# Side-chain requirements of a minibinder against a DUF4157 domain

A surface that mixes aromatic rings with charged groups poses a double problem: a binder must shield the nonpolar parts from water without leaving polar groups buried and unpaired. The site considered here, on a DUF4157 domain-containing protein from Pseudomonadota, is of this kind. All structures and binding effects below are computed rather than measured, and they may be mistaken.

Target sequence: MELLIDALLDWIGKNSNYTIENIPHPIVRQLSPHELTREYYGNVAHLMPDDGVDERINALFAQTDGPNGTIYIIAAEHVEGAAEFDHPTDNPLFREILLHELVHHVQWQTGVSANWDCLALGEPEAYQLGGRYLKQTGTTDPLPNRNFWARIYARC

Starting binder: MKKLSPEEVEEIVDLSVENFIELGVDFSKMSSEEAEKMVGDTAQEVVAIIEIDRGRAEQNPGIIQ

A model of the two together, with the target as the first chain:
Amino acid sequence: MELLIDALLDWIGKNSNYTIENIPHPIVRQLSPHELTREYYGNVAHLMPDDGVDERINALFAQTDGPNGTIYIIAAEHVEGAAEFDHPTDNPLFREILLHELVHHVQWQTGVSANWDCLALGEPEAYQLGGRYLKQTGTTDPLPNRNFWARIYARC
Amino acid sequence: MKKLSPEEVEEIVDLSVENFIELGVDFSKMSSEEAEKMVGDTAQEVVAIIEIDRGRAEQNPGIIQ
């Protein structure tokens, strides 16, 4: 995991204007679909689906959890195409999910997010860098229109 | 928890229409009922996600996805 975080942070530095050499690693916790859904809903658990799984949720970044924040992410074996890899964390779809949350970690650690009205304003950049990553790895983008999702969530 | 205003919902509906046009959907080739359902289903999904995210941020500060 630590080597993968290093590789993805390096990629972000090369594909953005961020300076990454002094950015500490967050904790990364791989969760089952049910555990991740529970973590996402938190204090609004009464809004969870009846079966306890929201398949739209792939990860979240919690900057208040630990000194450098925590990424809660869907366990790599649950990601589409995981069975094609000896190590499910080699799956580019998993790596893009992790990259998306690492963009939020970088936005926080660099102080770029400090002046935003809310943290959702960081979603366009995270989606756009994620799309670039998938394109560079020759991976079909699972989002049919990434620009729509990049725009729609950026609301305070 | 702040629910989306009617104006915000209308904007999400408009963006959902733009999404389908960008995906190559030709609304002139479908019934009004089919078009309204497709756009409405997407808009309802987005509204629900945003309202959950707003509730979570107000009580449990953290970075969303």
């Amino acid at each position: 995991m630590e080597l993968l975080i290093d590789a993805l942070l390096d990629w972000i530095g090369k594909n953005s204007n961020y300076t990454i050499e002094n950015i500490p690693h967050p904790i990364v916790r791989q969760l089952s679909p049910h555990e991740l859904t529970r973590e996402y809903y938190g204090n609004v658990a009464h809004l969870m689906p009846d079966d306890g799984v929201d398949e739209r949720i792939n990860a979240l970044f919690a900057q208040t959890d630990g000194p450098n924040g925590t990424i809660y992410i869907i366990a790599a074996e649950h990601v589409e195409g995981a069975a094609e890899f000896d190590h499910p964390t080699d799956n580019p779809l998993f790596r893009e999910i992790l990259l998306h949350e690492l963009v939020h970690h970088v936005q926080w650690q660099t102080g770029v997010s400090a002046n935003w009205d809310c943290l959702a304003l960081g979603e366009p950049e995270a989606y756009q860098l994620g799309g670039r990553y998938l394109k560079q790895t020759g991976t079909t983008d699972p989002l049919p229109n990434r620009n729509f999702w990049a725009r729609i969530y950026a609301r305070c | 928890m702040k629910k989306l205003s009617p104006e915000e919902v209308e904007e999400i509906v408009d963006l959902s229409v733009e999404n389908f046009i960008e995906l190559g959907v030709d609304f002139s080739k479908m019934s009004s009922e089919e078009a309204e359902k497709m756009v409405g289903d997407t808009a309802q999904e987005v509204v629900a996600i945003i309202e959950i995210d707003r509730g979570r941020a107000e009580q449990n500060p953290g970075i969303i996805q």

The 65-residue binder has two helices and a C-terminal tail. Each candidate is compared with the template, the best design up to that point, which is initially the starting binder. Mutated residues always belong to the binder, and the partners they contact belong to the target.

## Serine 16 to threonine, glutamate 45 to arginine, isoleucine 63 to proline

Ser16 grazes target Phe148, Glu45 rests against target Arg56, and Ile63 pairs its backbone with Phe61 while touching His104 and Leu119. Predicted binding is essentially unchanged, so the template stays. Thr16 remains peripheral, and Pro63, lacking an amide hydrogen, has no stable contact in the shifted pose. Arg45 makes a backbone hydrogen bond to target Arg56 but brings like charges together, so gains and losses may cancel.

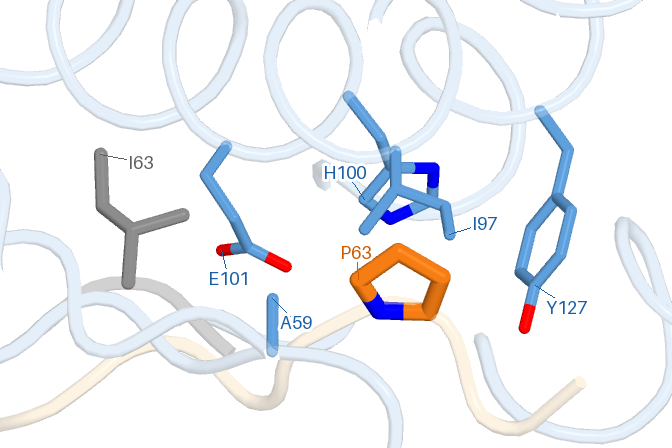
Isoleucine 63 to proline near target Ala59 and His100, with the old binder overlaid on the new pose (old side chain gray, new orange, target blue). Dashes in these pictures mark polar contacts in a single prediction; some don't hold up in repeat predictions, and the text doesn't count them.

## Isoleucine 12 to valine, threonine 42 to leucine, isoleucine 50 to leucine

Ile12 contacts target Ile152, Thr42 contacts Phe148, and Ile50 only brushes Ile152, Tyr153 and Arg155. The result is a large predicted gain, and this candidate becomes the template. As the pose shifts, Val12 loses steady contact, Leu42 lies against Phe148, and Leu50 settles onto Ile152 and Tyr153. Better nonpolar coverage of this target helix is a plausible cause, though no mutation is isolated.

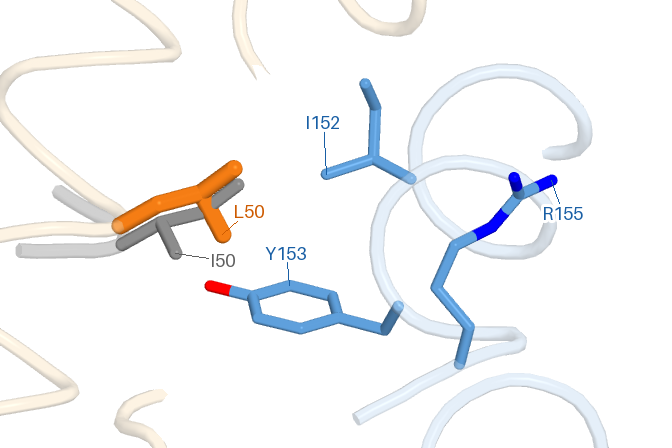
Isoleucine 50 to leucine beside target Ile152, Tyr153 and Arg155.

## Leucine 15 to phenylalanine, glutamate 22 to tyrosine, isoleucine 64 to asparagine

Leu15 touches target Arg151 and Ile152; Glu22 hydrogen-bonds to Asn145 and forms a salt bridge with Arg151; Ile64 meets Tyr127 and Trp149. These mutations are predicted to destabilize the complex strongly. Phe15 adds Phe148, and Asn64 moves to Phe61, His104 and Leu119. Tyr22 merely leans on Asn145, and its lost polar bonds may outweigh those additions.

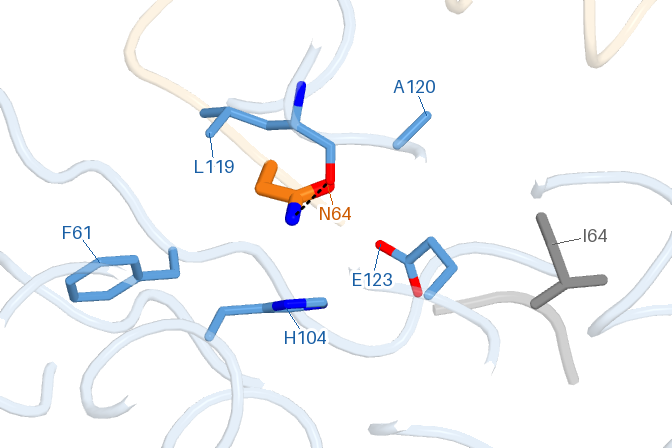
Isoleucine 64 to asparagine near target Phe61 and His104, with the old binder overlaid.

## Aspartate 53 to glutamine, glutamine 59 to histidine, glutamine 65 to arginine

Asp53 hydrogen-bonds to target Tyr40 and Tyr153, Gln59 is marginal, and Gln65 meets target Arg56 and Asn58. This candidate is a poorer predicted binder. Gln53 keeps only Tyr40, His59 stays marginal, and Arg65 gains a salt bridge with Glu96. That gain apparently fails to offset packing lost by binder Leu15, Ile49 and Leu50.

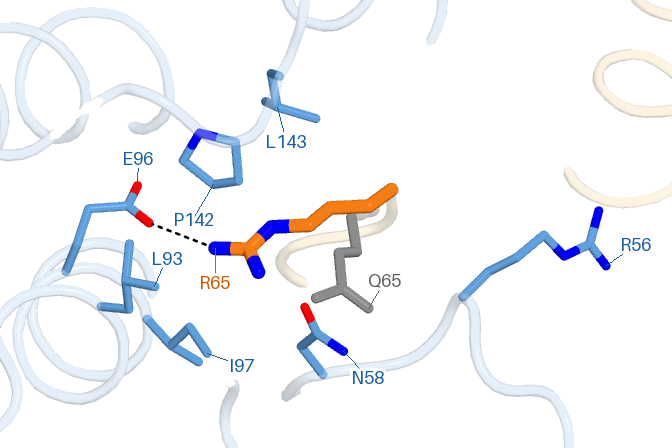
Glutamine 65 to arginine among target Arg56, Glu96 and Pro142.

## Leucine 15 to glutamine, glutamate 22 to glutamine, asparagine 60 to tyrosine

Leu15 and Glu22 both engage target Arg151, while Asn60 lies against His104 and Leu119. The combination is computed to be unfavorable. Gln15 touches Phe148 and Ile152, and Tyr60 relocates to Asn43 in a shifted pose. Gln22 still bonds to Asn145, but a neutral amide cannot form the salt bridge, which may contribute to the loss.

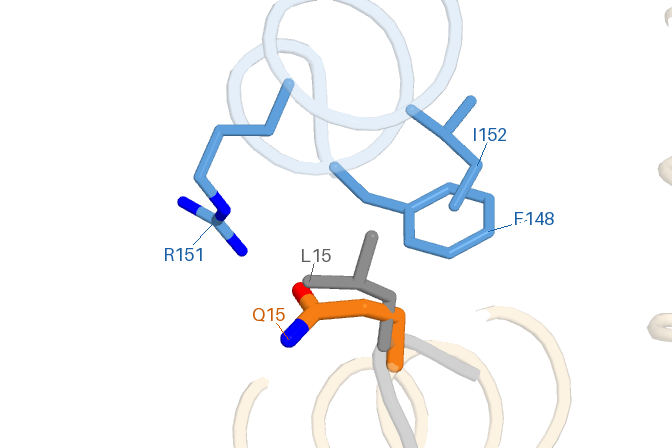
Leucine 15 to glutamine beside target Phe148, Arg151 and Ile152.

## Leucine 15 to glutamine, leucine 42 to glutamate

Between them, these leucines cover target Phe148, Arg151 and Ile152. By the model, the candidate is less likely to bind. Gln15 hydrogen-bonds to Arg151, but Glu42 scarcely reaches Phe148, suggesting that polar side chains cover this patch poorly.

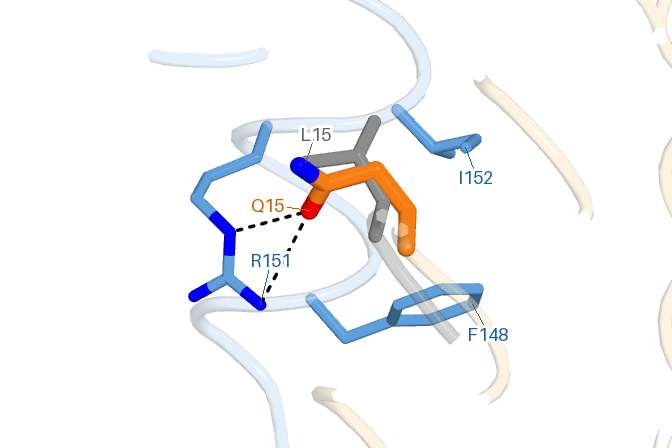
Leucine 15 to glutamine with target Phe148, Arg151 and Ile152.

## Asparagine 19 to valine, isoleucine 52 to methionine, asparagine 60 to phenylalanine

Asn19 hydrogen-bonds to target Asn145 and touches Phe148, Ile52 contacts Tyr40 and Tyr41, and Asn60 meets His104 and Leu119. A large predicted loss follows. The binder cannot be placed reliably, so contacts offer no explanation, although a valine side chain could not keep the Asn145 bond.

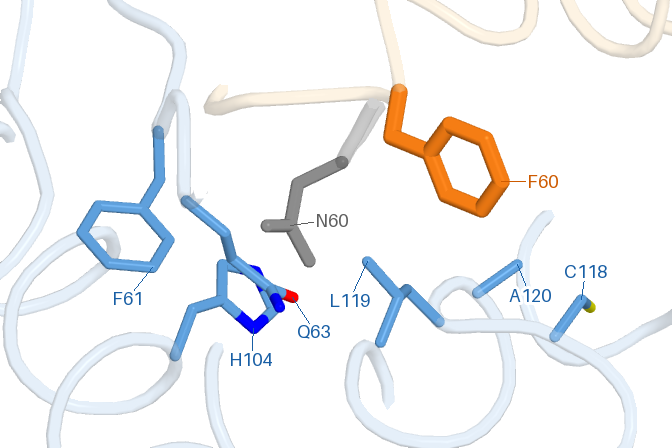
Asparagine 60 to phenylalanine with target Phe61, His104 and Leu119.

## Leucine 42 to phenylalanine, isoleucine 63 to methionine

Leu42 touches target Phe148, while Ile63 pairs its backbone with Asn58 and Ala59 and contacts Ile97 and His100. The change is computed to be roughly neutral, and the template is retained. Both replacements preserve these interactions, so the two positions seem to accept other large nonpolar residues.

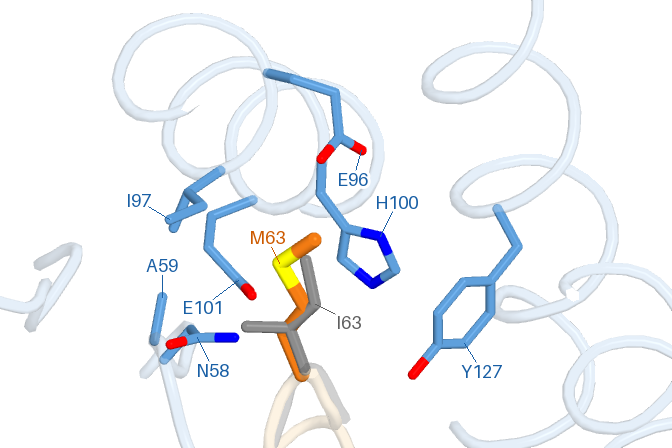
Isoleucine 63 to methionine among target Asn58, Ala59, Ile97 and His100.

## Glutamate 22 to proline, aspartate 53 to glutamate

Glu22 bonds to target Asn145 and Arg151, and Asp53 to Tyr40 and Tyr153. This candidate is a far poorer predicted binder. Glu53 retains only Tyr40, and Pro22 loses both polar bonds. Proline may also distort the first helix, consistent with neighboring binder Leu23 leaving Asn145.

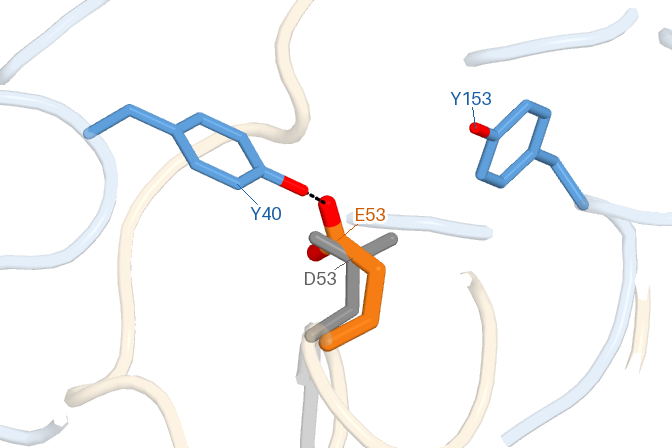
Aspartate 53 to glutamate beside target Tyr40 and Tyr153.

## Serine 16 to aspartate, isoleucine 49 to arginine

Ser16 lies at the edge of target Phe148, and Ile49 rests on target Arg56 and Trp149. The pair is computed to be highly unfavorable, and no dependable structure emerges. One possible cause is that Arg49 replaces nonpolar packing with a positive charge beside a target arginine.

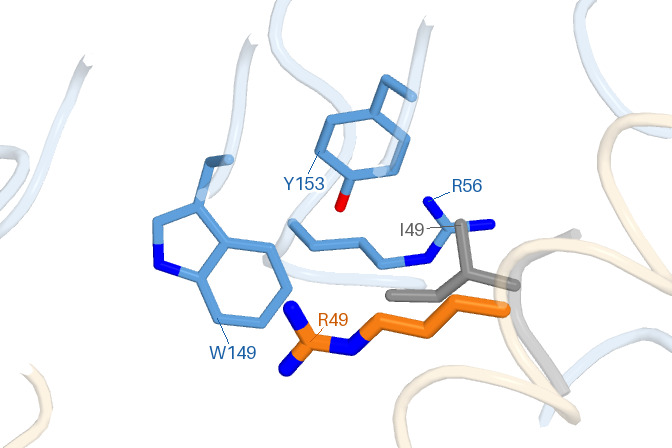
Isoleucine 49 to arginine with target Arg56, Trp149 and Tyr153.

## Leucine 42 to histidine, leucine 50 to alanine, isoleucine 64 to glutamate

Leu42 covers target Phe148, Leu50 covers Ile152 and Tyr153, and Ile64 touches Trp149. The predicted loss is large. His42 keeps its partner, but Ala50 has no lasting contact, and the shifted pose puts Glu64 against Phe61, close to negatively charged Glu123. Lost packing and repulsion may both contribute.

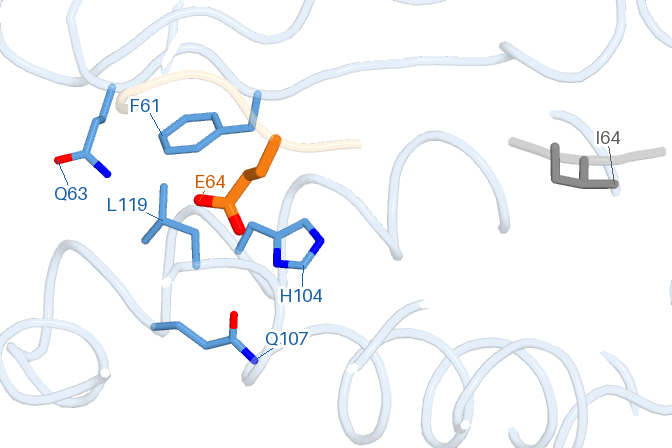
Isoleucine 64 to glutamate near target Phe61 and His104, with the old binder overlaid.

## Glycine 55 to glutamate, isoleucine 64 to valine, glutamine 65 to asparagine

The original residues make backbone hydrogen bonds to target Asn43, Tyr127 and Arg56, respectively. The mutations are predicted to stabilize the complex, and all three enter the template. Glu55 reaches Leu47, and the tail moves: Val64 pairs its backbone with Phe61 and contacts His104 and Leu119, while the Asn65 backbone bonds to His100 and His104. The tail's fit may help, as may replacing a flexible glycine within a helix.

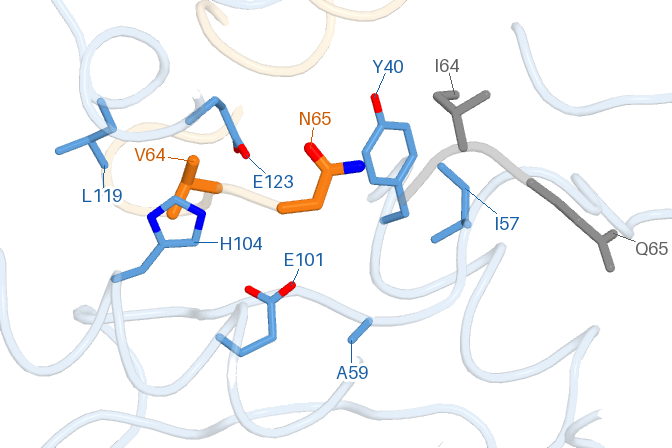
Isoleucine 64 to valine and glutamine 65 to asparagine near target Tyr40, His104 and Leu119, with the old binder overlaid.

## Leucine 15 to arginine, glutamate 55 to serine, arginine 56 to glutamate

Leu15 now spans target Phe148, Arg151 and Ile152, Glu55 touches Leu47, and binder Arg56 contacts Tyr40, Tyr41 and Val44. By the model, this candidate is much less likely to bind. Its placement is too uncertain to interpret, though Arg15 might repel target Arg151.

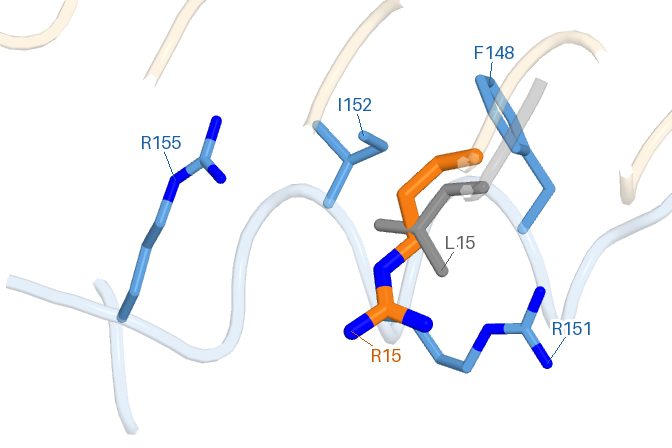
Leucine 15 to arginine with target Phe148, Arg151 and Arg155.

## Leucine 42 to alanine, arginine 56 to leucine, valine 64 to leucine

Leu42 contacts target Phe148, binder Arg56 hydrogen-bonds to Tyr40, and Val64 pairs with Phe61. The set is predicted to destabilize the complex greatly. Leu64 preserves its position's contacts, and Leu56 keeps the packing without the hydrogen bond. Ala42 no longer holds Phe148, making its small size a plausible cause.

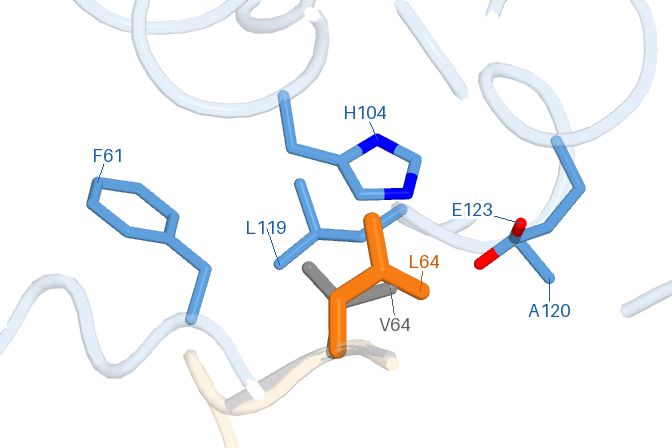
Valine 64 to leucine beside target Phe61, His104 and Leu119.

## Leucine 42 to glutamate, leucine 50 to tyrosine, isoleucine 63 to threonine

Leu42 meets target Phe148, Leu50 meets Ile152 and Arg155, and Ile63 meets Leu60 and Ala62. The outcome is a much poorer predicted binder. Thr63 keeps both partners, but Glu42 releases Phe148 and Tyr50 releases Ile152, again pointing to lost nonpolar coverage.

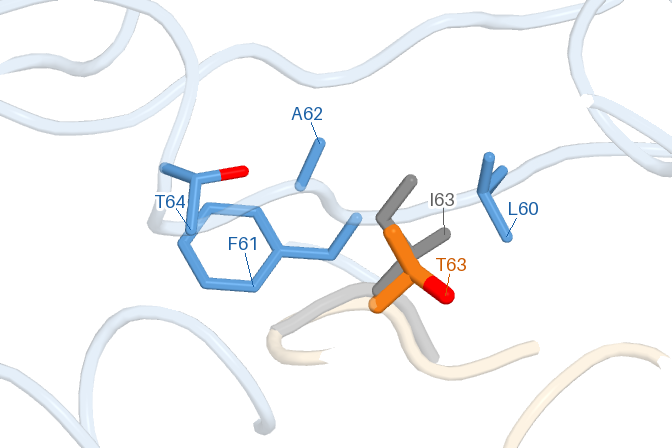
Isoleucine 63 to threonine beside target Leu60 and Ala62.

## Leucine 23 to isoleucine, valine 46 to lysine, asparagine 60 to phenylalanine

Leu23 touches target Pro144 and Asn145, Val46 sits among Phe148, Trp149 and Ile152, and Asn60 bonds to the backbone of Tyr41 and Asn43. These mutations are computed to be very unfavorable. The pose shifts, and all three positions largely disengage. The charge of Lys46 probably suits its nonpolar surroundings poorly.

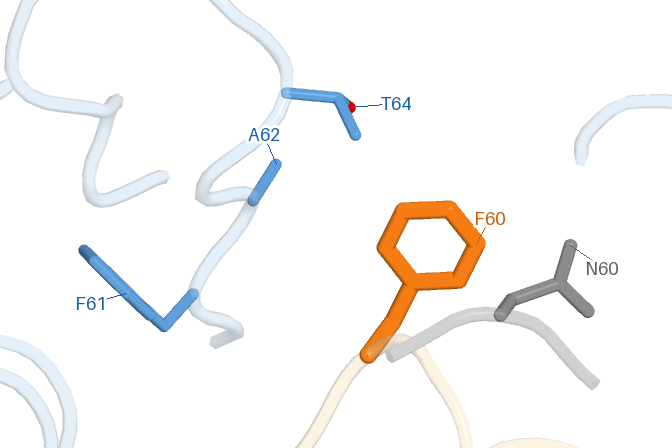
Asparagine 60 to phenylalanine near target Phe61 and Ala62, with the old binder overlaid.

## Asparagine 60 to histidine, asparagine 65 to tryptophan

Asn60 bonds to the target backbone at Tyr41 and Asn43, while Asn65 contacts Tyr40, Leu60, His100 and His104. Replacing them gives a predicted loss. Trp65 keeps the same partners despite its bulk, whereas His60 only skims Asn43, so the missing hydrogen bonds are a likely cost.

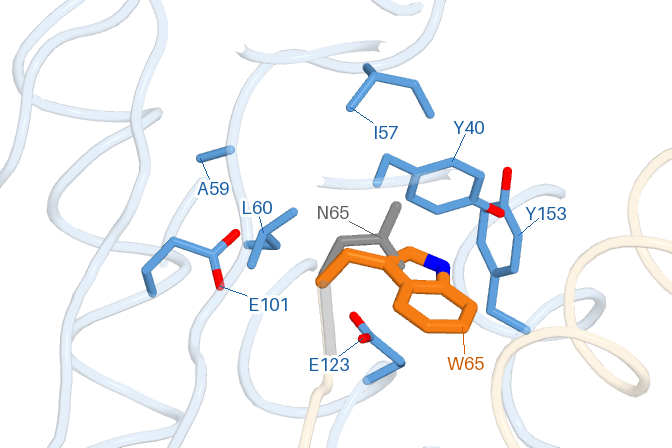
Asparagine 65 to tryptophan among target Tyr40, Leu60 and Tyr153.

## Glutamate 55 to tyrosine, arginine 56 to methionine

Glu55 touches target Leu47, and binder Arg56 lies across Tyr40, Tyr41 and Val44. Predicted binding hardly changes, and the template stays. Tyr55 adds Val44, while Met56 keeps the packing and adds Leu47. Extra nonpolar contact may compensate for losing arginine's hydrogen bond to Tyr40.

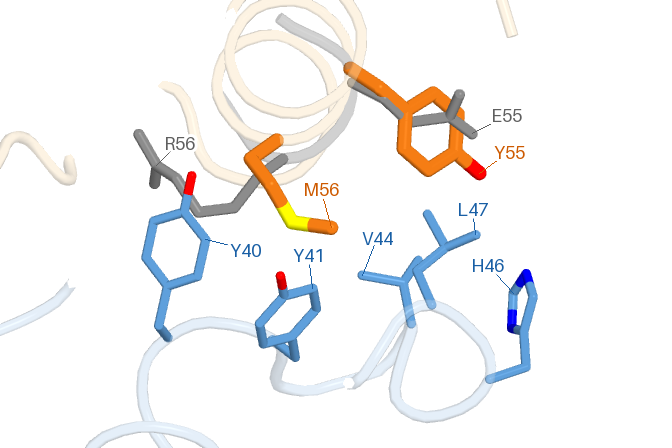
Glutamate 55 to tyrosine and arginine 56 to methionine near target Tyr40, Val44 and Leu47.

## Aspartate 53 to glutamate, asparagine 65 to glutamine

Asp53 hydrogen-bonds to target Tyr40 and forms a salt bridge with target Arg56, while Asn65 contacts Tyr40, Leu60, His100 and His104. This candidate is a better predicted binder and becomes the template. Glu53 keeps only the Tyr40 bond, and Gln65 makes glancing contacts, so the contacts do not readily explain the gain. The result does suggest that proline caused the earlier loss when Glu53 accompanied Pro22, although the templates differ.

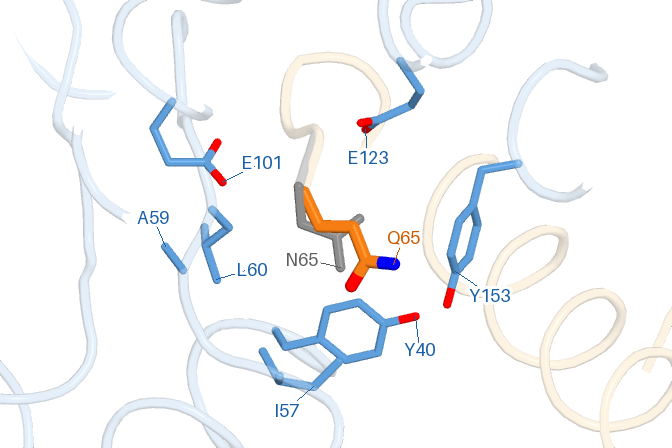
Asparagine 65 to glutamine among target Tyr40, Leu60 and Tyr153.

## The resulting design and what the target requires

Best design of the series: MKKLSPEEVEEVVDLSVENFIELGVDFSKMSSEEAEKMVGDLAQEVVAILEIERERAEQNPGIVQ

It carries Val12, Leu42, Leu50, Glu53, Glu55 and Val64, with position 65 back at its original glutamine. It is a far better predicted binder than the start, and its interface is modelled with confidence.

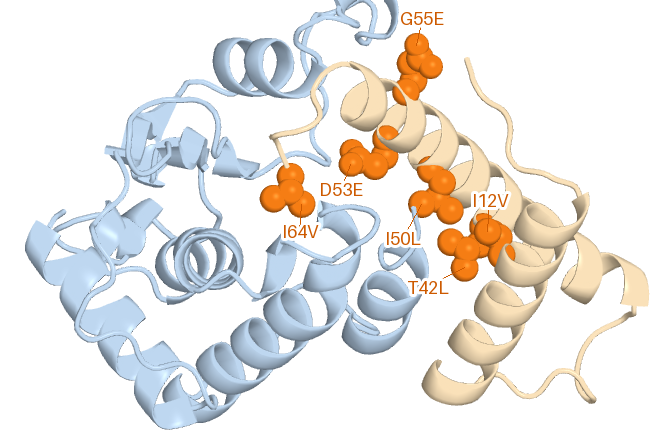
The whole complex, with the target pale blue, the binder pale orange and side chains that differ from the start as orange spheres.

Because mutations come in groups, preferences at single positions remain inferences. The predictions chiefly favor nonpolar coverage of target Phe148, Trp149, Ile152 and Tyr153 by binder Leu15, Leu42, Val46, Ile49 and Leu50, with phenylalanine also tolerated at 42. Around this core they favor matched polar groups: binder Asn19 and Glu22 for target Asn145, Glu22 also for target Arg151, a carboxylate at 53 for target Tyr40, and Asn60 near target Asn43. Position 56 accepts a long side chain, arginine or methionine, and the best design pairs the backbone of Val64 with target Phe61.

The predictions disfavor charged or very small residues in the core, proline at 22, and aromatic rings at 60. Added tail contacts do not appear to compensate for weakened interactions along the two helices.